Biochemist: How does a small protein grip a surface that mixes oily aromatic and methionine side chains with flexible, positively charged arginines and lysines? That is the problem posed by this flavodoxin-like domain-containing protein from Atopobiaceae.

The target is: MNYAIVYSSQTGNTRRLAEHAREVLGEKGCDFVGAPSDEGCLEALRAADVVLLGSWTDKGAISAELAPALPALVGKRVFLFGTCGFGGSDAYFSGVLDRFASALPEGAEVVGRFMCQGQMPPSVRERYVRMAEKDPGRFAPMIENFDRAVGHPDEGDLAALTTALEAAGLA

The starting 73-residue minibinder is: DEELEEVIKDAKKLLEALEPYIKSPEAVEEALKELSEENLRELYKEYTKDDLYAYIFAVLDAAANGRLFPFSQ

Predicted structure:
């Protein structure tokens, strides 16, 4: 099985998932791992048997950085993965992943998917603290969520990604 | 405000995507109340666009977990 991994990552969270997926799937079948802007990306995506498409969550949706890669996914088997600063439930991640899938072109087949939390930058916590100063009851849950995301993706998340890849028949 | 209208539209889109996964009708009703145009417009008077997105995600995360979001007074 030949595969390619294309992803968008700002703080390294999604990159950690992409690197783990490559380790699980093995180097022998790997045609490409990188960003849409990397040389040879579109050619590799078109040639691969399956594409692993990864994104951080930008306002509840897939990163616009991936837009140039999406046309190469027409009729392709796709494994979707990503990270989200919010969420601690399968339900939340499922909705976000459905929105990711809605960006895929005609005929793309989602063969599996995975999402976990990703640690956010410290400046985000500073913003939440200021919001909570004005209305603690309303905005304190954002701080609690920030703190839960610290250290993610962690080893448990990587193990769960392995399980999702196995369930999709890729590993 | 064009920024606020974009925020309101995005809140609706994300709620629509999550609704099939939210098992509690009461949680859906609460999310609709908290993310109403009226409530978001009031918040926008004191908070930025990015602040409102964080609020939207917190409300929807709570609803997805079956929790009622704490009410502000």
């Amino acid at each position: 099985m030949n595969y390619a991994i294309v992803y968008s990552s700002q703080t390294g969270n999604t990159r950690r998932l992409a690197e783990h997926a490559r380790e699980v799937l093995g180097e022998k079948g790997c045609d490409f791992v990188g960003a849409p802007s990397d040389e040879g990306c579109l050619e590799a995506l078109r040639a691969a048997d399956v594409v692993l498409l990864g994104s951080w969550t930008d306002k509840g949706a897939i990163s616009a950085e991936l837009a140039p890669a999406l046309p190469a996914l027409v009729g392709k088997r796709v494994f979707l993965f990503g990270t989200c600063g919010f969420g601690g439930s399968d339900a939340y991640f499922s909705g976000v992943l459905d929105r990711f899938a809605s960006a895929l072109p005609e005929g793309a087949e989602v063969v599996g998917r995975f999402m976990c939390q990703g640690q956010m930058p410290p400046s985000v916590r500073e913003r939440y603290v200021r919001m909570a100063e004005k209305d603690p009851g309303r905005f304190a849950p954002m701080i609690e969520n920030f703190d839960r995301a610290v250290g993610h993706p962690d080893e448990g998340d990587l193990a769960a990604l392995t399980t999702a890849l196995e369930a999709a028949g890729l590993a | 405000d064009e920024e606020l209208e974009e925020v309101i539209k995005d809140a609706k889109k994300l709620l629509e995507a999550l609704e099939p996964y939210i098992k509690s009708p009461e949680a859906v009703e609460e999310a609709l109340k908290e993310l109403s145009e009226e409530n978001l417009r009031e918040l926008y008077k004191e908070y930025t666009k990015d602040d409102l997105y964080a609020y939207i995600f917190a409300v929807l995360d709570a609803a997805a977990n079956g929790r009622l979001f704490p009410f502000s007074q």

Structural biologist: It has to cover the oily patches while leaving the charges access to water or a partner. All the structures here are computed, so every effect on binding is a prediction rather than a measurement.

Biochemist: What about asparagine in place of the binder's Leu43, in helix 3, and leucine in place of Phe57, in helix 4?

Structural biologist: That candidate is predicted to bind more weakly, so the starting design remains the incumbent. Leu57 keeps the target's Phe86 but loses Lys59, while Asn43 gives up faint contact with its Arg138 and Phe139. Either loss could matter.

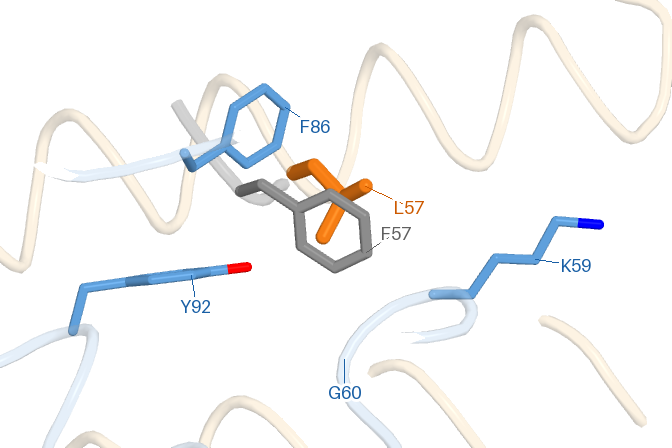
Leucine in place of Phe57 near target Lys59 and Phe86, with the old side chain gray, the new one orange and target residues blue. Each close-up shows one of several predicted models, with close polar atoms joined by dashes; some don't hold up in repeat predictions, and the text doesn't count them.

Biochemist: Glutamate in place of Tyr21, in helix 1, with proline in place of the loop residue Tyr47?

Structural biologist: These swaps are expected to hurt badly. Tyr21 normally lies along a target helix and hydrogen-bonds to its Asp98; Tyr47 rests against target Met131, Lys134 and Phe139. The candidate cannot be placed reliably, so blaming the missing rings is only an inference.

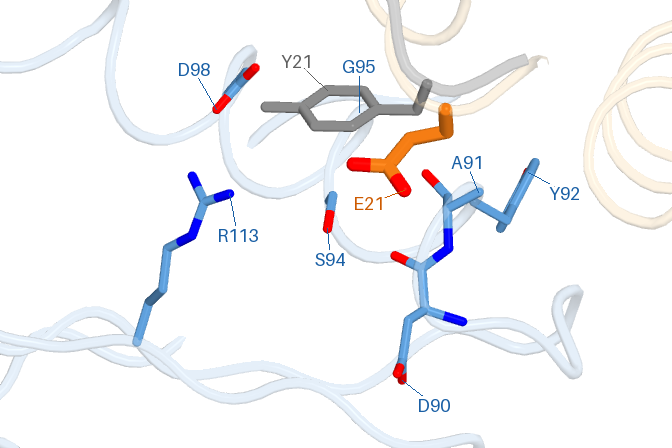
Glutamate in place of Tyr21, overlaid on the incumbent's pose near target Ala91, Gly95 and Asp98.

Biochemist: And serines in place of Tyr21 and helix 4's Asp50?

Structural biologist: Predicted binding is far weaker. Ser50 gains a backbone hydrogen bond with target Arg127, but Ser21 only grazes the target helix and loses Asp98. Serine is probably too small to stand in for that ring.

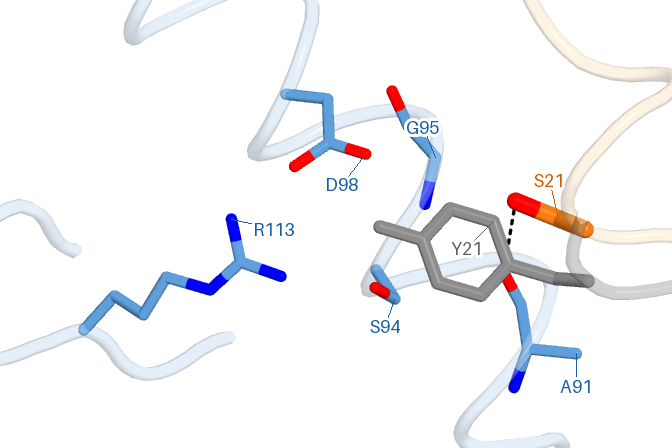
Serine in place of Tyr21 near target Ala91, Gly95 and Asp98.

Biochemist: In the loops, what about aspartate in place of Thr48 and leucine in place of Phe71?

Structural biologist: The pair is expected to enhance affinity, and this candidate becomes the incumbent. Neither old residue holds the target steadily. Asp48 now forms a salt bridge with target Arg127, while Leu71 brushes Arg138. Charge pairing is a plausible cause, although the swaps are not separated and binder Asp61 loses its bridge to target Arg148.

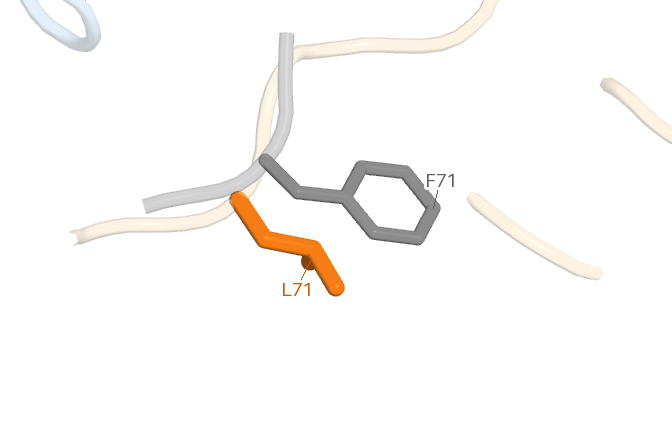
Leucine in place of Phe71, with no target residue near enough to draw.

Biochemist: From there, glutamine in place of Phe57 and serine in place of Leu71?

Structural biologist: Predicted affinity hardly moves, so neither is kept. Gln57 meets target Lys59 and Phe86 as the ring does, and position 71 still only skims target Arg138.

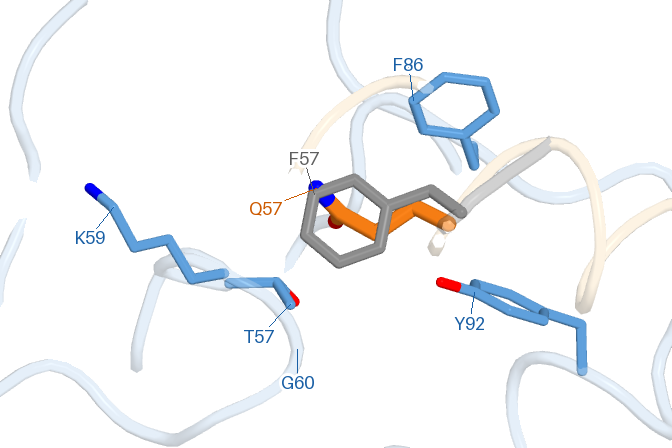
Glutamine in place of Phe57 near target Lys59 and Phe86.

Biochemist: Asparagine in place of Glu30, in helix 2, and serine in place of Asp61, in helix 4?

Structural biologist: Together they are expected neither to help nor to hurt. Position 30 has no lasting target contact. Ser61 stays against target Tyr92 and hydrogen-bonds to the backbone of Gly87 instead of Gly88, perhaps an even trade.

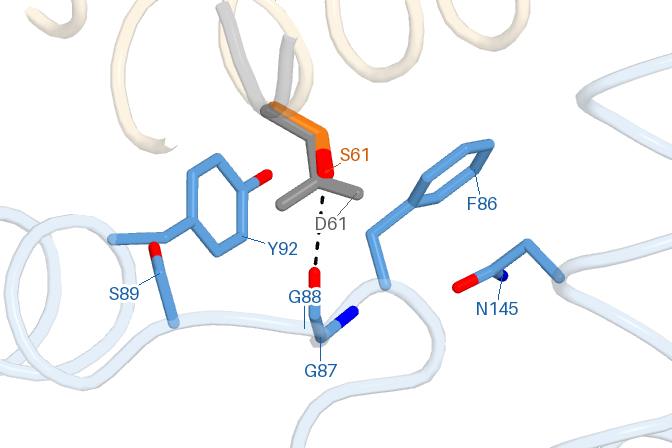
Serine in place of Asp61 near target Gly87, Gly88 and Tyr92.

Biochemist: Glutamine in place of Phe57, with alanine in place of Asn65, also in helix 4?

Structural biologist: This candidate is predicted to bind more tightly and takes over as incumbent. Local contacts don't explain it: Gln57 retains target Lys59 and Phe86, and position 65 still grazes Gly88 and Ser89. Elsewhere, binder Asp10 and Asp51 gain salt bridges to target Arg99 and Arg130, respectively. Those may contribute, but neither swap earns the credit alone.

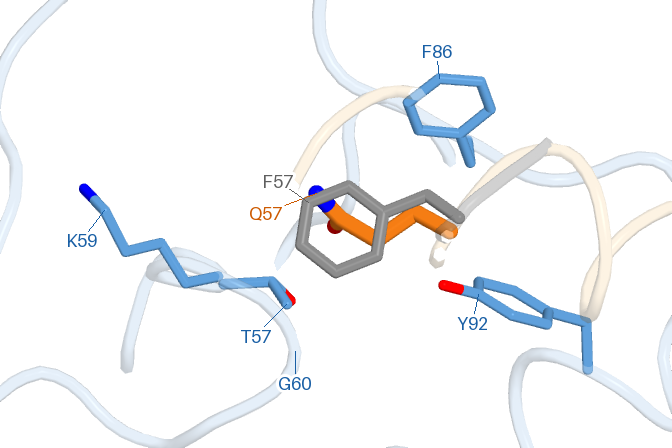
Glutamine in place of Phe57 near target Lys59, Phe86 and Tyr92.

Biochemist: Aspartate in place of Glu46, in helix 3, plus serine in place of Leu71?

Structural biologist: Expected affinity is about the same, and the incumbent stays. The shorter acid preserves the salt bridge and backbone hydrogen bond with target Lys134, while neither residue at 71 engages the target consistently.

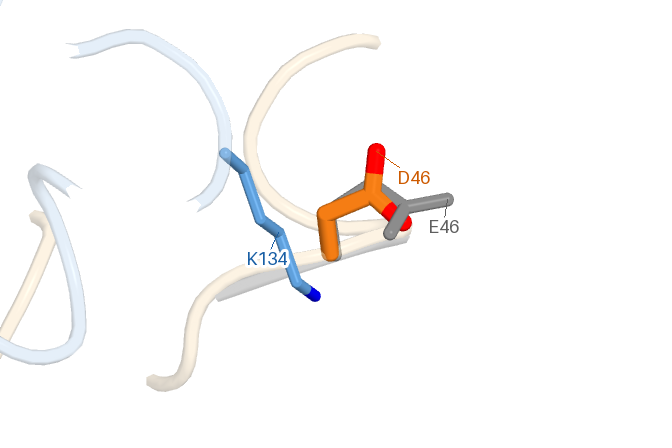
Aspartate in place of Glu46 beside target Lys134.

Biochemist: What do serines in place of Ala54 and Asp61 do in helix 4?

Structural biologist: They leave predicted binding essentially unchanged. Ser54 adds a hydrogen bond to target Tyr128, which alanine merely touches, but Ser61 loses the bonds to the target's Gly87 and Gly88 backbone. Gains and losses may cancel, or all be small.

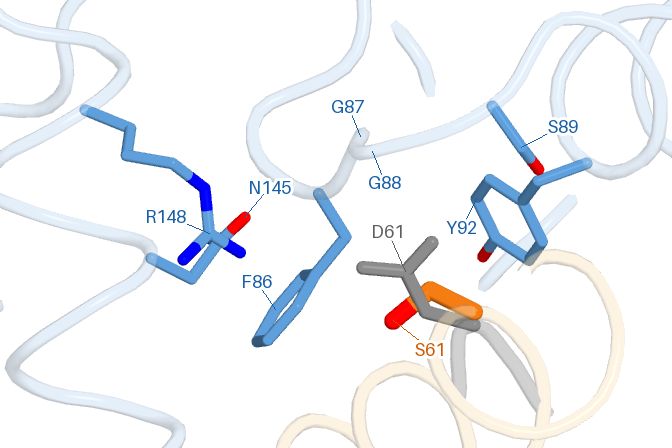
Serine in place of Asp61 near target Phe86, Gly87, Gly88 and Tyr92.

Biochemist: Suppose serine in place of Ala54 comes with lysine in place of Leu32, in helix 2?

Structural biologist: Again, no real change is predicted. Position 32 has no steady partner on the target. Ser54 bonds to target Tyr128, while binder Asp51 loses target Arg130. A new hydrogen bond may bring little because it replaces bonds to water.

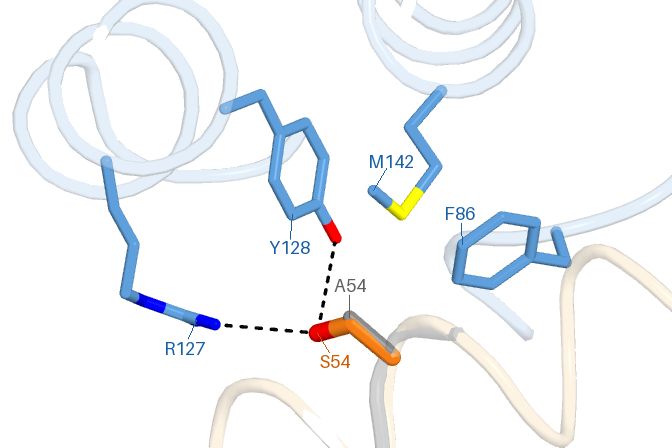
Serine in place of Ala54 near target Tyr128 and Met142.

Biochemist: Asparagine in place of Ala17, in helix 1, alongside serine in place of Asp61?

Structural biologist: That is expected to reduce affinity. Asn17 turns a light touch on target Gly95 into a backbone hydrogen bond, but Ser61 retains only target Tyr92, and binder Leu18 loses Gly95. Since other candidates tolerate Ser61, I suspect the added bulk at 17.

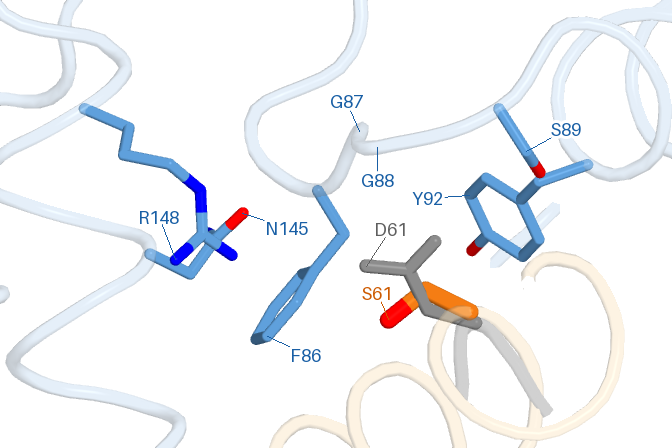
Serine in place of Asp61 near target Gly87, Gly88 and Tyr92.

Biochemist: Leucines in place of Ala58, in helix 4, and Phe69, in a loop?

Structural biologist: Predicted affinity stays level. Leu58 keeps target Phe86 and Met142 and adds Pro141, whereas Leu69 gives up the ring's contact with target Arg138. The added packing may offset that loss.

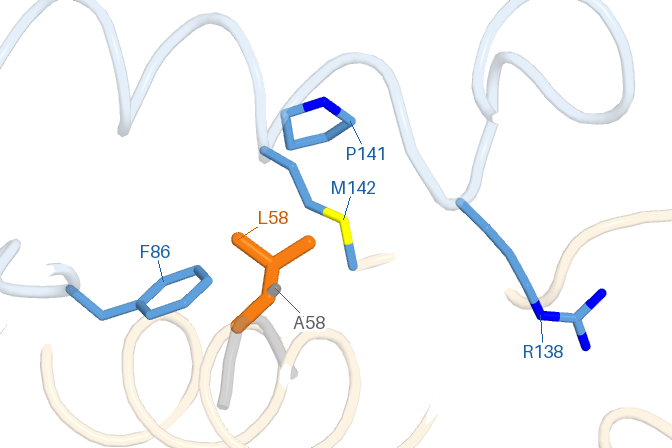
Leucine in place of Ala58 near target Phe86, Pro141 and Met142.

Biochemist: Valine in place of Ala58 and, further along that helix, glutamine in place of Ala64?

Structural biologist: This candidate is predicted to bind much more weakly. Val58 loses target Phe86, Gln64 loses target Ala91, and binder helix 1 sheds some packing too. With leucine tolerated at 58, size there is an unlikely explanation. Valine's branching near the backbone, or crowding by glutamine, could be responsible.

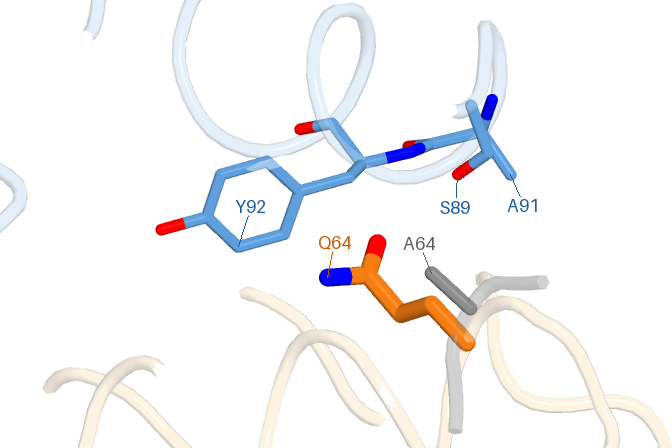
Glutamine in place of Ala64 near target Ser89, Ala91 and Tyr92.

Biochemist: Phenylalanine in place of Tyr47, and asparagine in place of Asp51, in helix 4?

Structural biologist: Little difference in binding is expected. Phe47 still covers target Met131, Lys134 and Phe139, suggesting the hydroxyl is dispensable. Asn51 hydrogen-bonds to target Arg127, but the salt bridges from binder positions 48, 50 and 51 to that arginine vanish. The contacts don't explain why that costs so little.

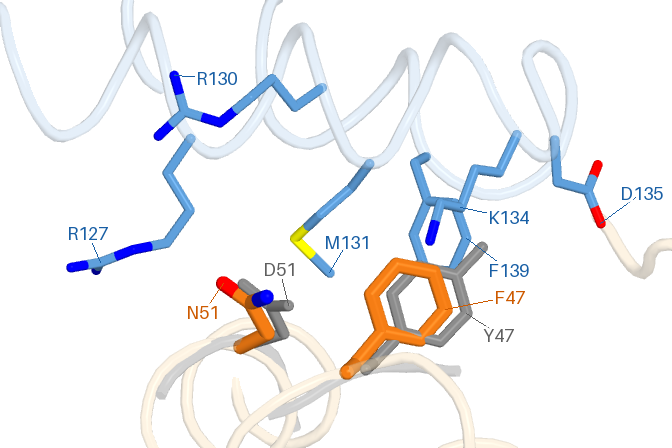
Phenylalanine in place of Tyr47 and asparagine in place of Asp51 near target Arg127, Met131, Lys134 and Phe139.

Biochemist: Tyrosine in place of Glu46, with leucine in place of helix 4's Tyr53?

Structural biologist: The swaps are expected to reduce affinity sharply. Tyr46 touches target Lys134 without the former salt bridge or backbone hydrogen bond, and Leu53 loses target Lys59. The whole binder also shifts, which makes blame hard to assign.

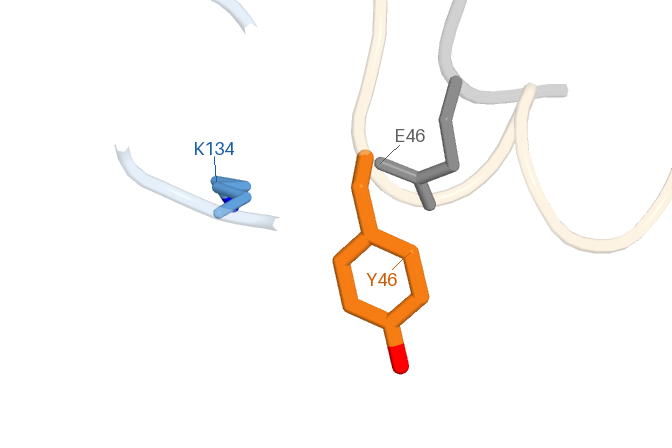
Tyrosine in place of Glu46 beside target Lys134.

Biochemist: Which design comes out best overall?

Structural biologist: The incumbent carrying Asp48, Gln57, Ala65 and Leu71. It is predicted to bind more tightly than the start, with a confidently modelled interface.

Its sequence is: DEELEEVIKDAKKLLEALEPYIKSPEAVEEALKELSEENLRELYKEYDKDDLYAYIQAVLDAAAAGRLFPLSQ

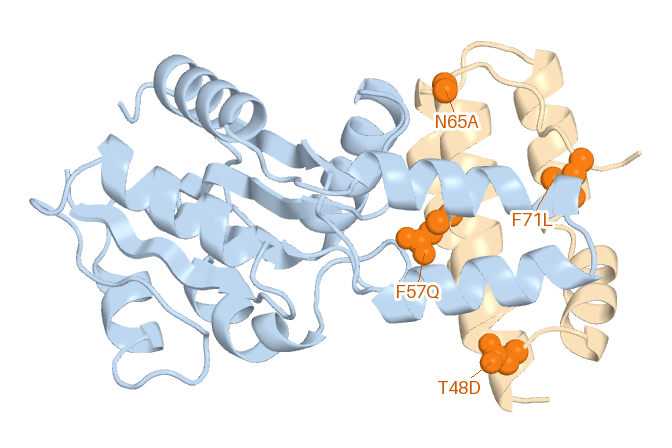
The final complex, with the target pale blue, the binder pale orange and side chains that differ from the start as orange spheres.

Biochemist: So what does this target want from a binder?

Structural biologist: The predictions favor tyrosine at binder position 21, against the target helix bearing Asp98, and an aromatic ring at 47, against its Met131 and Phe139. They favor acids at 10, 46, 48, 50 and 51, facing the target's arginines and lysines, though not every bridge is essential. In binder helix 4, they support Tyr53 beside target Lys59, glutamine or phenylalanine at 57, alanine or serine at 54, alanine or leucine at 58, aspartate or serine at 61, and alanines at 64 and 65.

Because the swaps come in pairs, the warnings are tentative. The predictions disfavor removing the binder's rings at 21, 47 or 53, enlarging Ala17 or Ala64, and introducing Asn43, Tyr46, Leu57 or Val58.